Researcher: The target is a cyclic nucleotide-binding domain-containing protein from Nitrospirota, and the starting design is an 88-residue minibinder.

Target: MENITQEKMIEILKKVHFFSGFTDEELKLISGFMQWIKFEAGDIIIKEGMIEKTFFLIIKGKVSIKKKTWMGSLKKAIDMISAGQIFGEMAFITGKPRTADIIAEEETYVLKFSAEEMLKDETKYAHILVKFYKKFAEALSERLAKADRELVNLSM

Starting design: MLKDELIKEIEKLKKSAKERKKSFKKEGINFKDFKKKALKDLLNGKISISEFIDILEEFEKKGDQFYEYIDDYIELLDIFIKKLKKLK

Folding the sequences together gives this model.
Amino acid sequence: MENITQEKMIEILKKVHFFSGFTDEELKLISGFMQWIKFEAGDIIIKEGMIEKTFFLIIKGKVSIKKKTWMGSLKKAIDMISAGQIFGEMAFITGKPRTADIIAEEETYVLKFSAEEMLKDETKYAHILVKFYKKFAEALSERLAKADRELVNLSM
Amino acid sequence: MLKDELIKEIEKLKKSAKERKKSFKKEGINFKDFKKKALKDLLNGKISISEFIDILEEFEKKGDQFYEYIDDYIELLDIFIKKLKKLK
């Protein structure tokens, strides 16, 4: 599997809206915690119940969030996430077990952010972590607003 | 101070999200009534059995999306407040 350079990784991060508002120095530091990974269609990227302080940025491709429904034991896709978006942020923040399966729906390239060393020294990385929390809140707010609108439309 | 002001704004967002979650059962979704309406449409020939199944599955999917995202949003905001309070 081919690795990408730090310089190419920073170039990619600059093009992604999630990283808008980060300085070049911050992006260089952030890139040191990231790993380029390719997944094939059907690969399980995140499995419900696993404990991992990581989140992912989709560079190309699409993933589904699959969760056990209130009506039964079968897992169903509850959302689709595509290039430029993130997933896995809640376990990154909380350290709690993953709450859903994340599955590649097609060939998907991601940057995996691994938090262990950054979270050991939150004071040193506070300026980055605050920006992450704001961006995570924005992303979740957008997903919530979309889901809310879709439910209102269905119930009309 | 900017930090204290930010914490106050995040607490307002958290309160608003909790209120929306509570009102969700009242305003935005009623699974029992929705199922009854879909069944009535099926029995009156307005939709096929395949369409009926699809409608019920879509409603369940959208409800799961809402609960997933609003619970995560509330938890994130709570953690964000705690992290901000620990900073100098």

How does it sit?

Modeller: All structures and effects on binding here come from computation, not measurement. The binder lays its third helix along a largely helical face of the target. Binder F66, Y69, Y73, L76 and F80 cover a mostly hydrophobic strip running from target L151 past L144 and L140 to V130. Salt bridges line the edges, joining binder R20, K62, E68, E75 and K83 to target D148, E150, K67, K96 and E122, respectively.

Researcher: What does Q65E do in that third helix?

Modeller: It is predicted to be neutral, so the parent sequence stays. The glutamine hydrogen-bonds to the backbone of target I78 and rests against I78 and D79, whereas the glutamate only grazes target K68. The pose shifts, and contacts gained elsewhere may offset those lost.

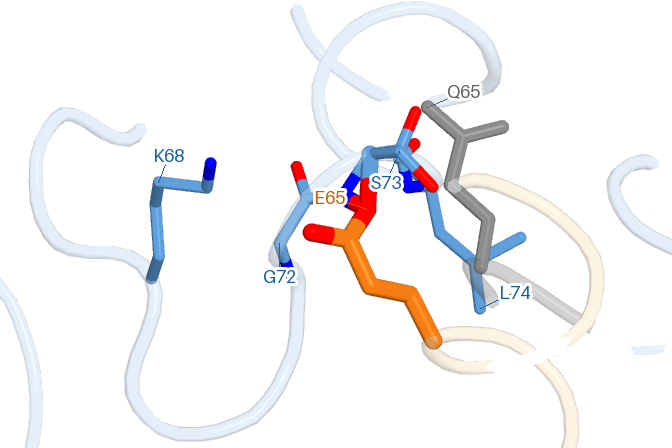
Q65E near target K68, G72, S73 and L74, with the old binder laid onto the new pose, the old side chain gray, the new one orange and target residues blue. Here and below, any dashes link polar atoms that lie close in one sampled model; the description keeps to bonds found in a majority of the models.

Researcher: What about K83F, near the end of that helix?

Modeller: The prediction is strongly beneficial, and this variant becomes the parent sequence. The lysine pairs with target E122 and leans on Y133. Phenylalanine keeps touching both and also reaches A126, L129 and V130, while binder K86 takes over the salt bridge. The ring probably buries a hydrophobic patch that lysine leaves uncovered.

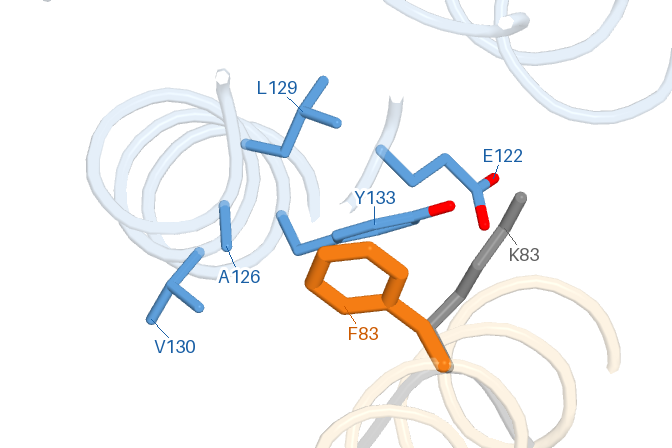
K83F among target E122, A126, L129, V130 and Y133.

Researcher: And L77Y?

Modeller: That is predicted to be deleterious, so leucine stays. It only brushes target A137, while tyrosine packs against it. The added contact doesn't explain the loss, though a bulky ring may fit poorly here.

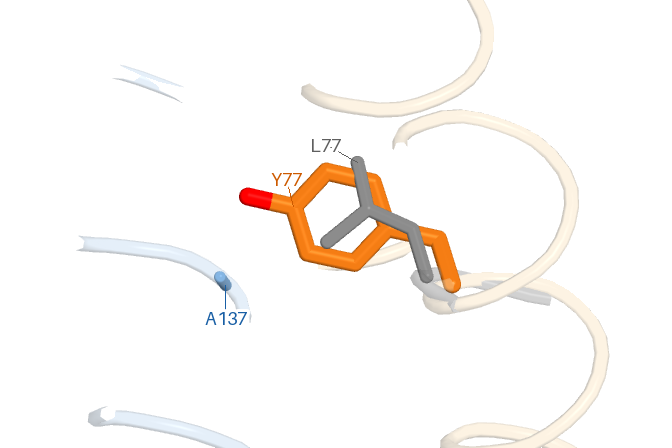
L77Y beside target A137.

Researcher: How does K62M/D72S/E75A fare?

Modeller: It comes out neutral in the prediction and isn't kept. Methionine still touches target E150 and L151 but loses L154 and the E150 salt bridge. Serine lies against target M90 and L140 as aspartate does, and alanine gives up the bridge to target K96. Those edge charge pairs seem dispensable, unless the changes compensate for one another.

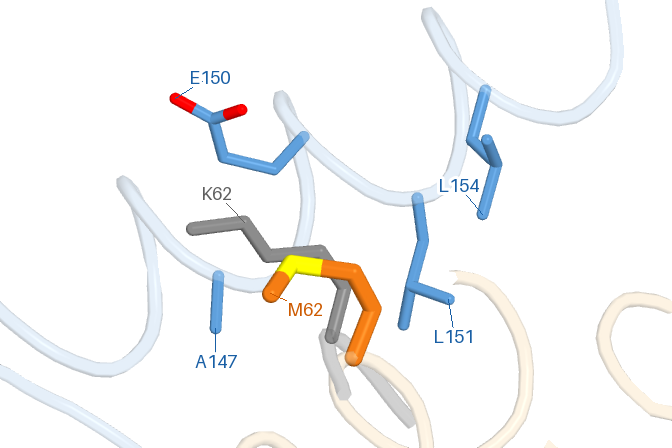
K62M with target A147, E150, L151 and L154.

Researcher: What happens with F59A/L76I/F83Y?

Modeller: A deleterious effect is predicted, and the parent sequence stands. Alanine removes a ring that covers target L151 and L154. Isoleucine trades target M90 for Y133, and tyrosine hydrogen-bonds to the backbone of target E122 but loses A126. Reduced hydrophobic cover is a plausible cause, though no single change can be blamed.

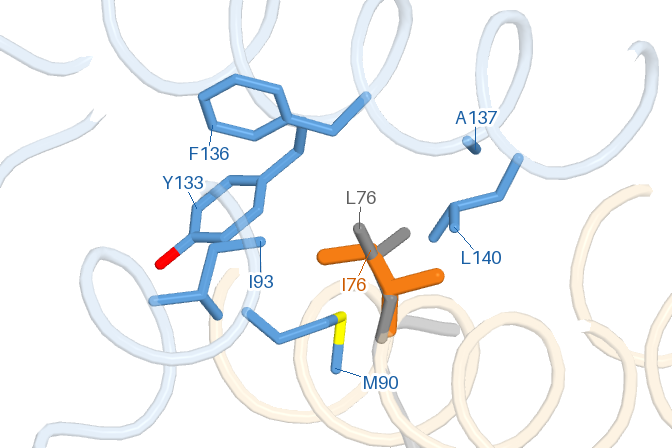
L76I with target M90, I93, Y133, F136, A137 and L140.

Researcher: What does R20K/Q65L/E68R give?

Modeller: The set is predicted to be neutral and isn't carried forward. In the first helix, lysine preserves arginine's salt bridge to target D148. Leucine loses the hydrogen bond to target I78 but adds packing on A147. At binder position 68, arginine replaces the bridge to target K67 with a like-charge approach, yet hydrogen-bonds to T99. These trades may roughly cancel.

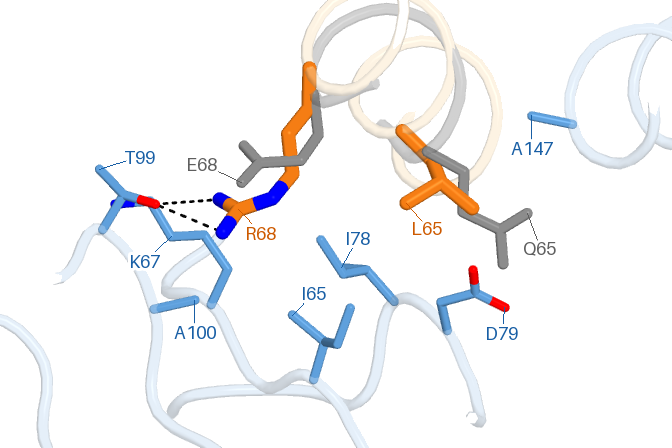
Q65L and E68R with target I65, K67, I78, D79, T99, A100 and A147.

Researcher: And I79L?

Modeller: Neutral is the prediction, so isoleucine remains. It touches target I93 and Y133, whereas leucine keeps only I93. Binder L76 picks up Y133, which may make up the difference.

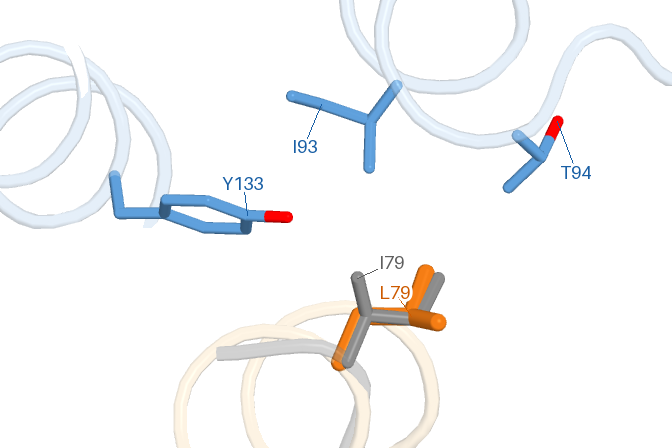
I79L near target I93, T94 and Y133.

Researcher: How about D64L/Y69W/L77W?

Modeller: This variant is predicted to be strongly deleterious and is dropped. Leucine reaches target T69 and W70, where aspartate has no lasting contact. Tryptophan at binder position 69 spreads over target D79, R143, L144 and A147 but loses tyrosine's hydrogen bond to D79. The other tryptophan presses on target A137. The lost bond may matter, as may another large ring at 77, but their effects can't be separated.

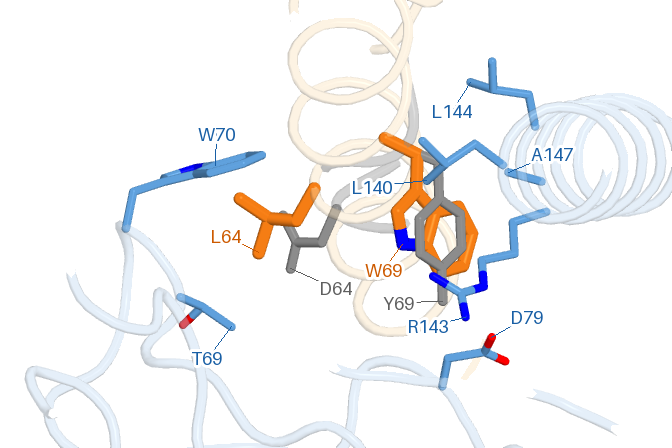
Y69W and D64L with target T69, W70, D79, L140, R143, L144 and A147.

Researcher: What does L76I do alone?

Modeller: Its predicted effect is neutral, leaving the parent sequence as it is. Both side chains nestle among target M90, I93, F136, A137 and L140. That suggests the loss with F59A/L76I/F83Y owes more to the other two changes.

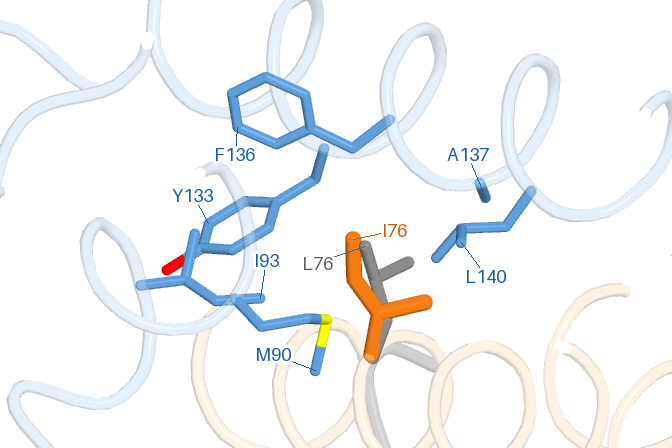
L76I on its own, with target M90, I93, Y133, F136, A137 and L140.

Researcher: And the smaller L76V?

Modeller: It too is predicted to be neutral, and leucine stays. Valine reaches the same target residues, so this pocket seems to accept branched hydrophobic side chains without demanding an exact shape.

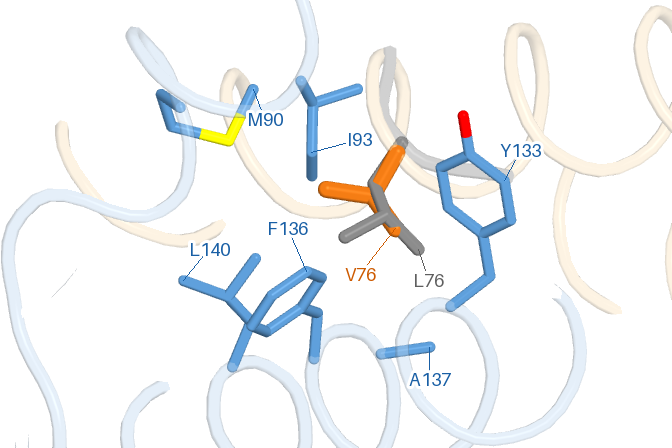
L76V with target M90, I93, Y133, F136, A137 and L140.

Researcher: What comes of E75D/L77Y/L84I?

Modeller: The prediction is strongly deleterious, so none is kept. The shorter aspartate loses the bridge to target K96 and hardly reaches M90. Tyrosine again meets target A137, and isoleucine loses leucine's faint contact with target V130. L77Y probably contributes, given its result alone. The broken bridge is a doubtful explanation for the rest, since the variant with E75A also lacks it and is neutral.

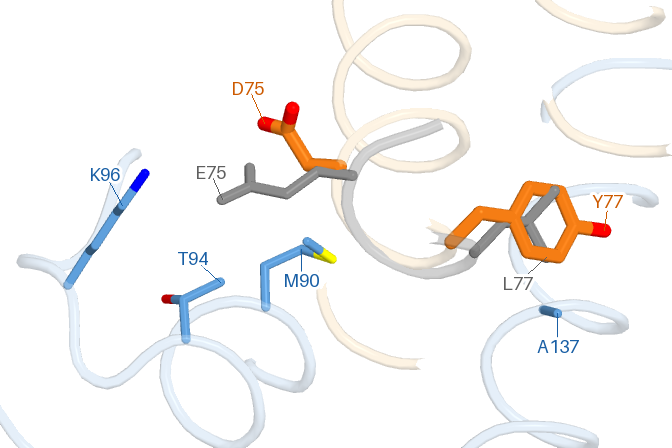
E75D and L77Y with target M90, T94, K96 and A137.

Researcher: And E68D/L77Y/F83Y?

Modeller: This combination is also predicted to be strongly deleterious and is set aside. Aspartate keeps the bridge to target K67 but leaves I78, and Y77 sits against target A137. Y83 hydrogen-bonds to the backbone of target E122 while losing A126 and V130. Its hydroxyl may draw the ring off the hydrophobic patch, compounding the cost of L77Y, but F83Y is never seen alone.

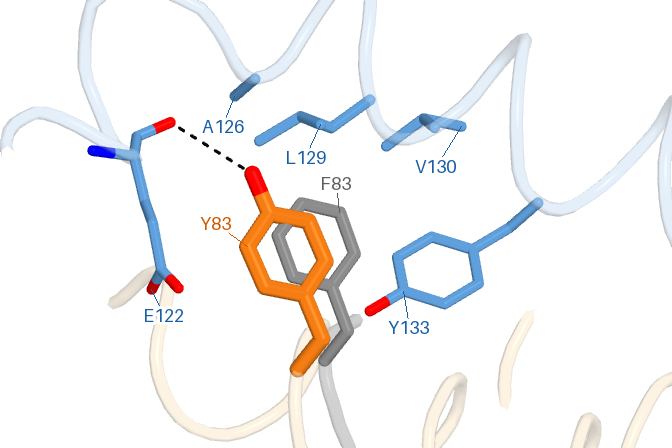
F83Y with target E122, A126, L129, V130 and Y133.

Researcher: Does K86R make a difference?

Modeller: It is predicted to be neutral, so lysine is retained. Either side chain forms the salt bridge with target E122, and arginine's broader charged group apparently adds nothing.

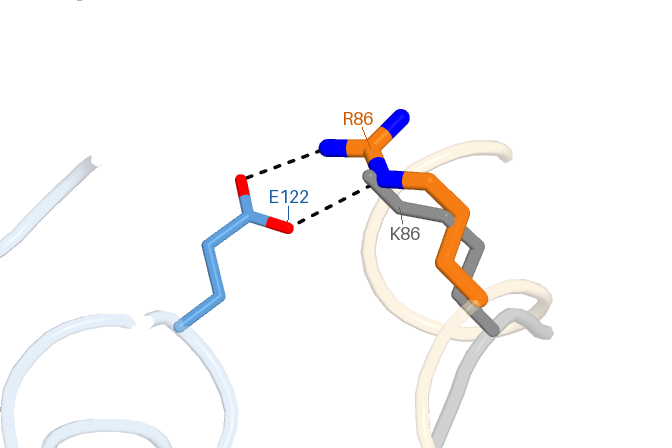
K86R beside target E122.

Researcher: What about F34Y/I70V/D72N?

Modeller: Together they are neutral in the prediction, and the parent sequence is unchanged. In the second helix, tyrosine keeps target L154 but loses S155. Valine touches target L144 as isoleucine does, and asparagine keeps target M90 but leaves L140. These conservative swaps seem to disturb little that matters.

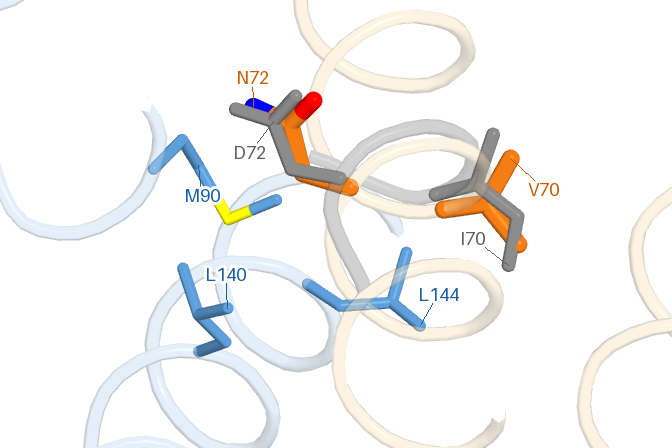
D72N and I70V with target M90, L140 and L144.

Researcher: How does I79S fare?

Modeller: A neutral effect is predicted, and it isn't adopted. Isoleucine's packing on target I93 and Y133 dwindles to glancing contacts with those residues and T94. With both leucine and serine tolerated, this binder position probably contributes little.

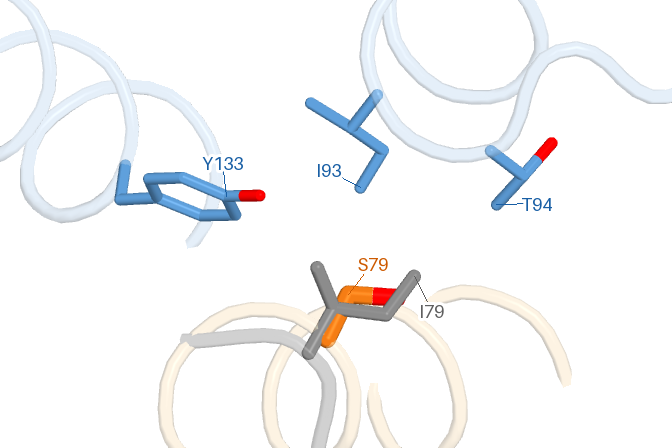
I79S near target I93, T94 and Y133.

Researcher: And A38Q/E60D/D64S?

Modeller: It is predicted to be beneficial and becomes the parent sequence. Binder E60 only skims target W70, but D60 settles against the target's loop, touching T69 and M71. It hydrogen-bonds to T69 and to the backbone of W70 and M71, and forms a salt bridge with target K76. S64 rests on target T69, where D64 has no lasting contact. Position 38, in the second helix, stays clear of the target either way. A short carboxylate suits backbone NH groups, so D60 is a plausible source of the gain, but no variant isolates it.

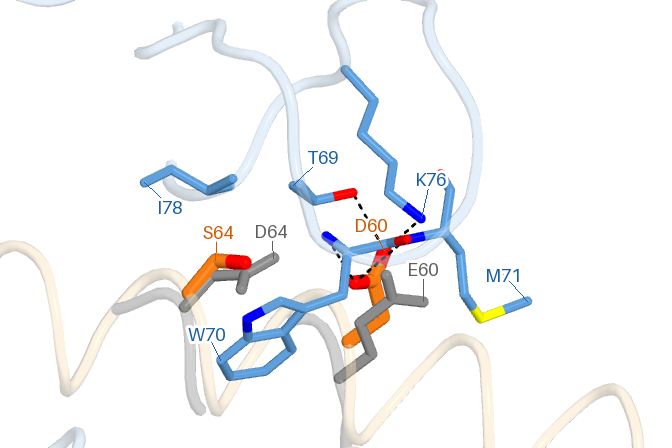
E60D and D64S with target T69, W70, M71, K76 and I78.

Researcher: Which design is best overall?

Modeller: The one carrying A38Q/E60D/D64S/K83F. It is predicted to bind far better than the starting design, with a confidently modelled interface.

Final design: MLKDELIKEIEKLKKSAKERKKSFKKEGINFKDFKKKQLKDLLNGKISISEFIDILEEFDKKGSQFYEYIDDYIELLDIFIKFLKKLK

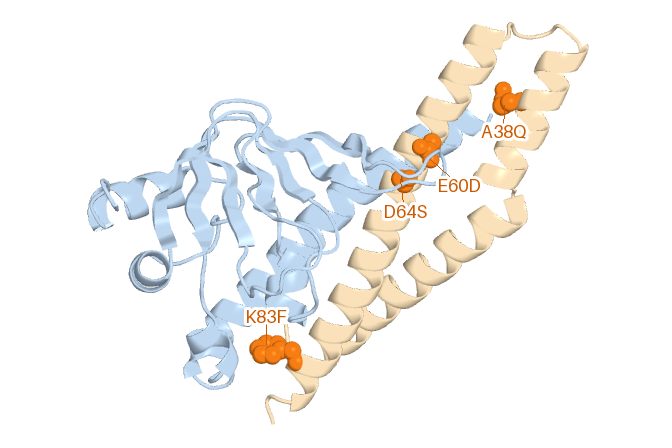
The whole final complex, with the target pale blue, the binder pale orange and side chains that differ from the start as orange spheres.

Researcher: So what does this target want from a binder?

Modeller: The predictions favor a long helix with a hydrophobic face. The clearest preference is phenylalanine at binder position 83, over target A126, L129, V130 and Y133, with a positive residue at 86 pairing with target E122. Binder position 76 takes leucine, isoleucine or valine. Binder F66, Y73 and F80 cover much of the remaining strip, though their importance is untested. At the target's T69 to M71 loop, the predictions favor binder D60 and S64, supported only as a set with Q38.

Binder position 79 looks tolerant, as do several edge salt bridges. The predictions argue against large aromatics at binder position 77 and, less certainly because these changes come only in combinations, against shrinking F59, replacing Y69 with tryptophan or adding a hydroxyl to F83. Extra contact alone doesn't assure better predicted binding.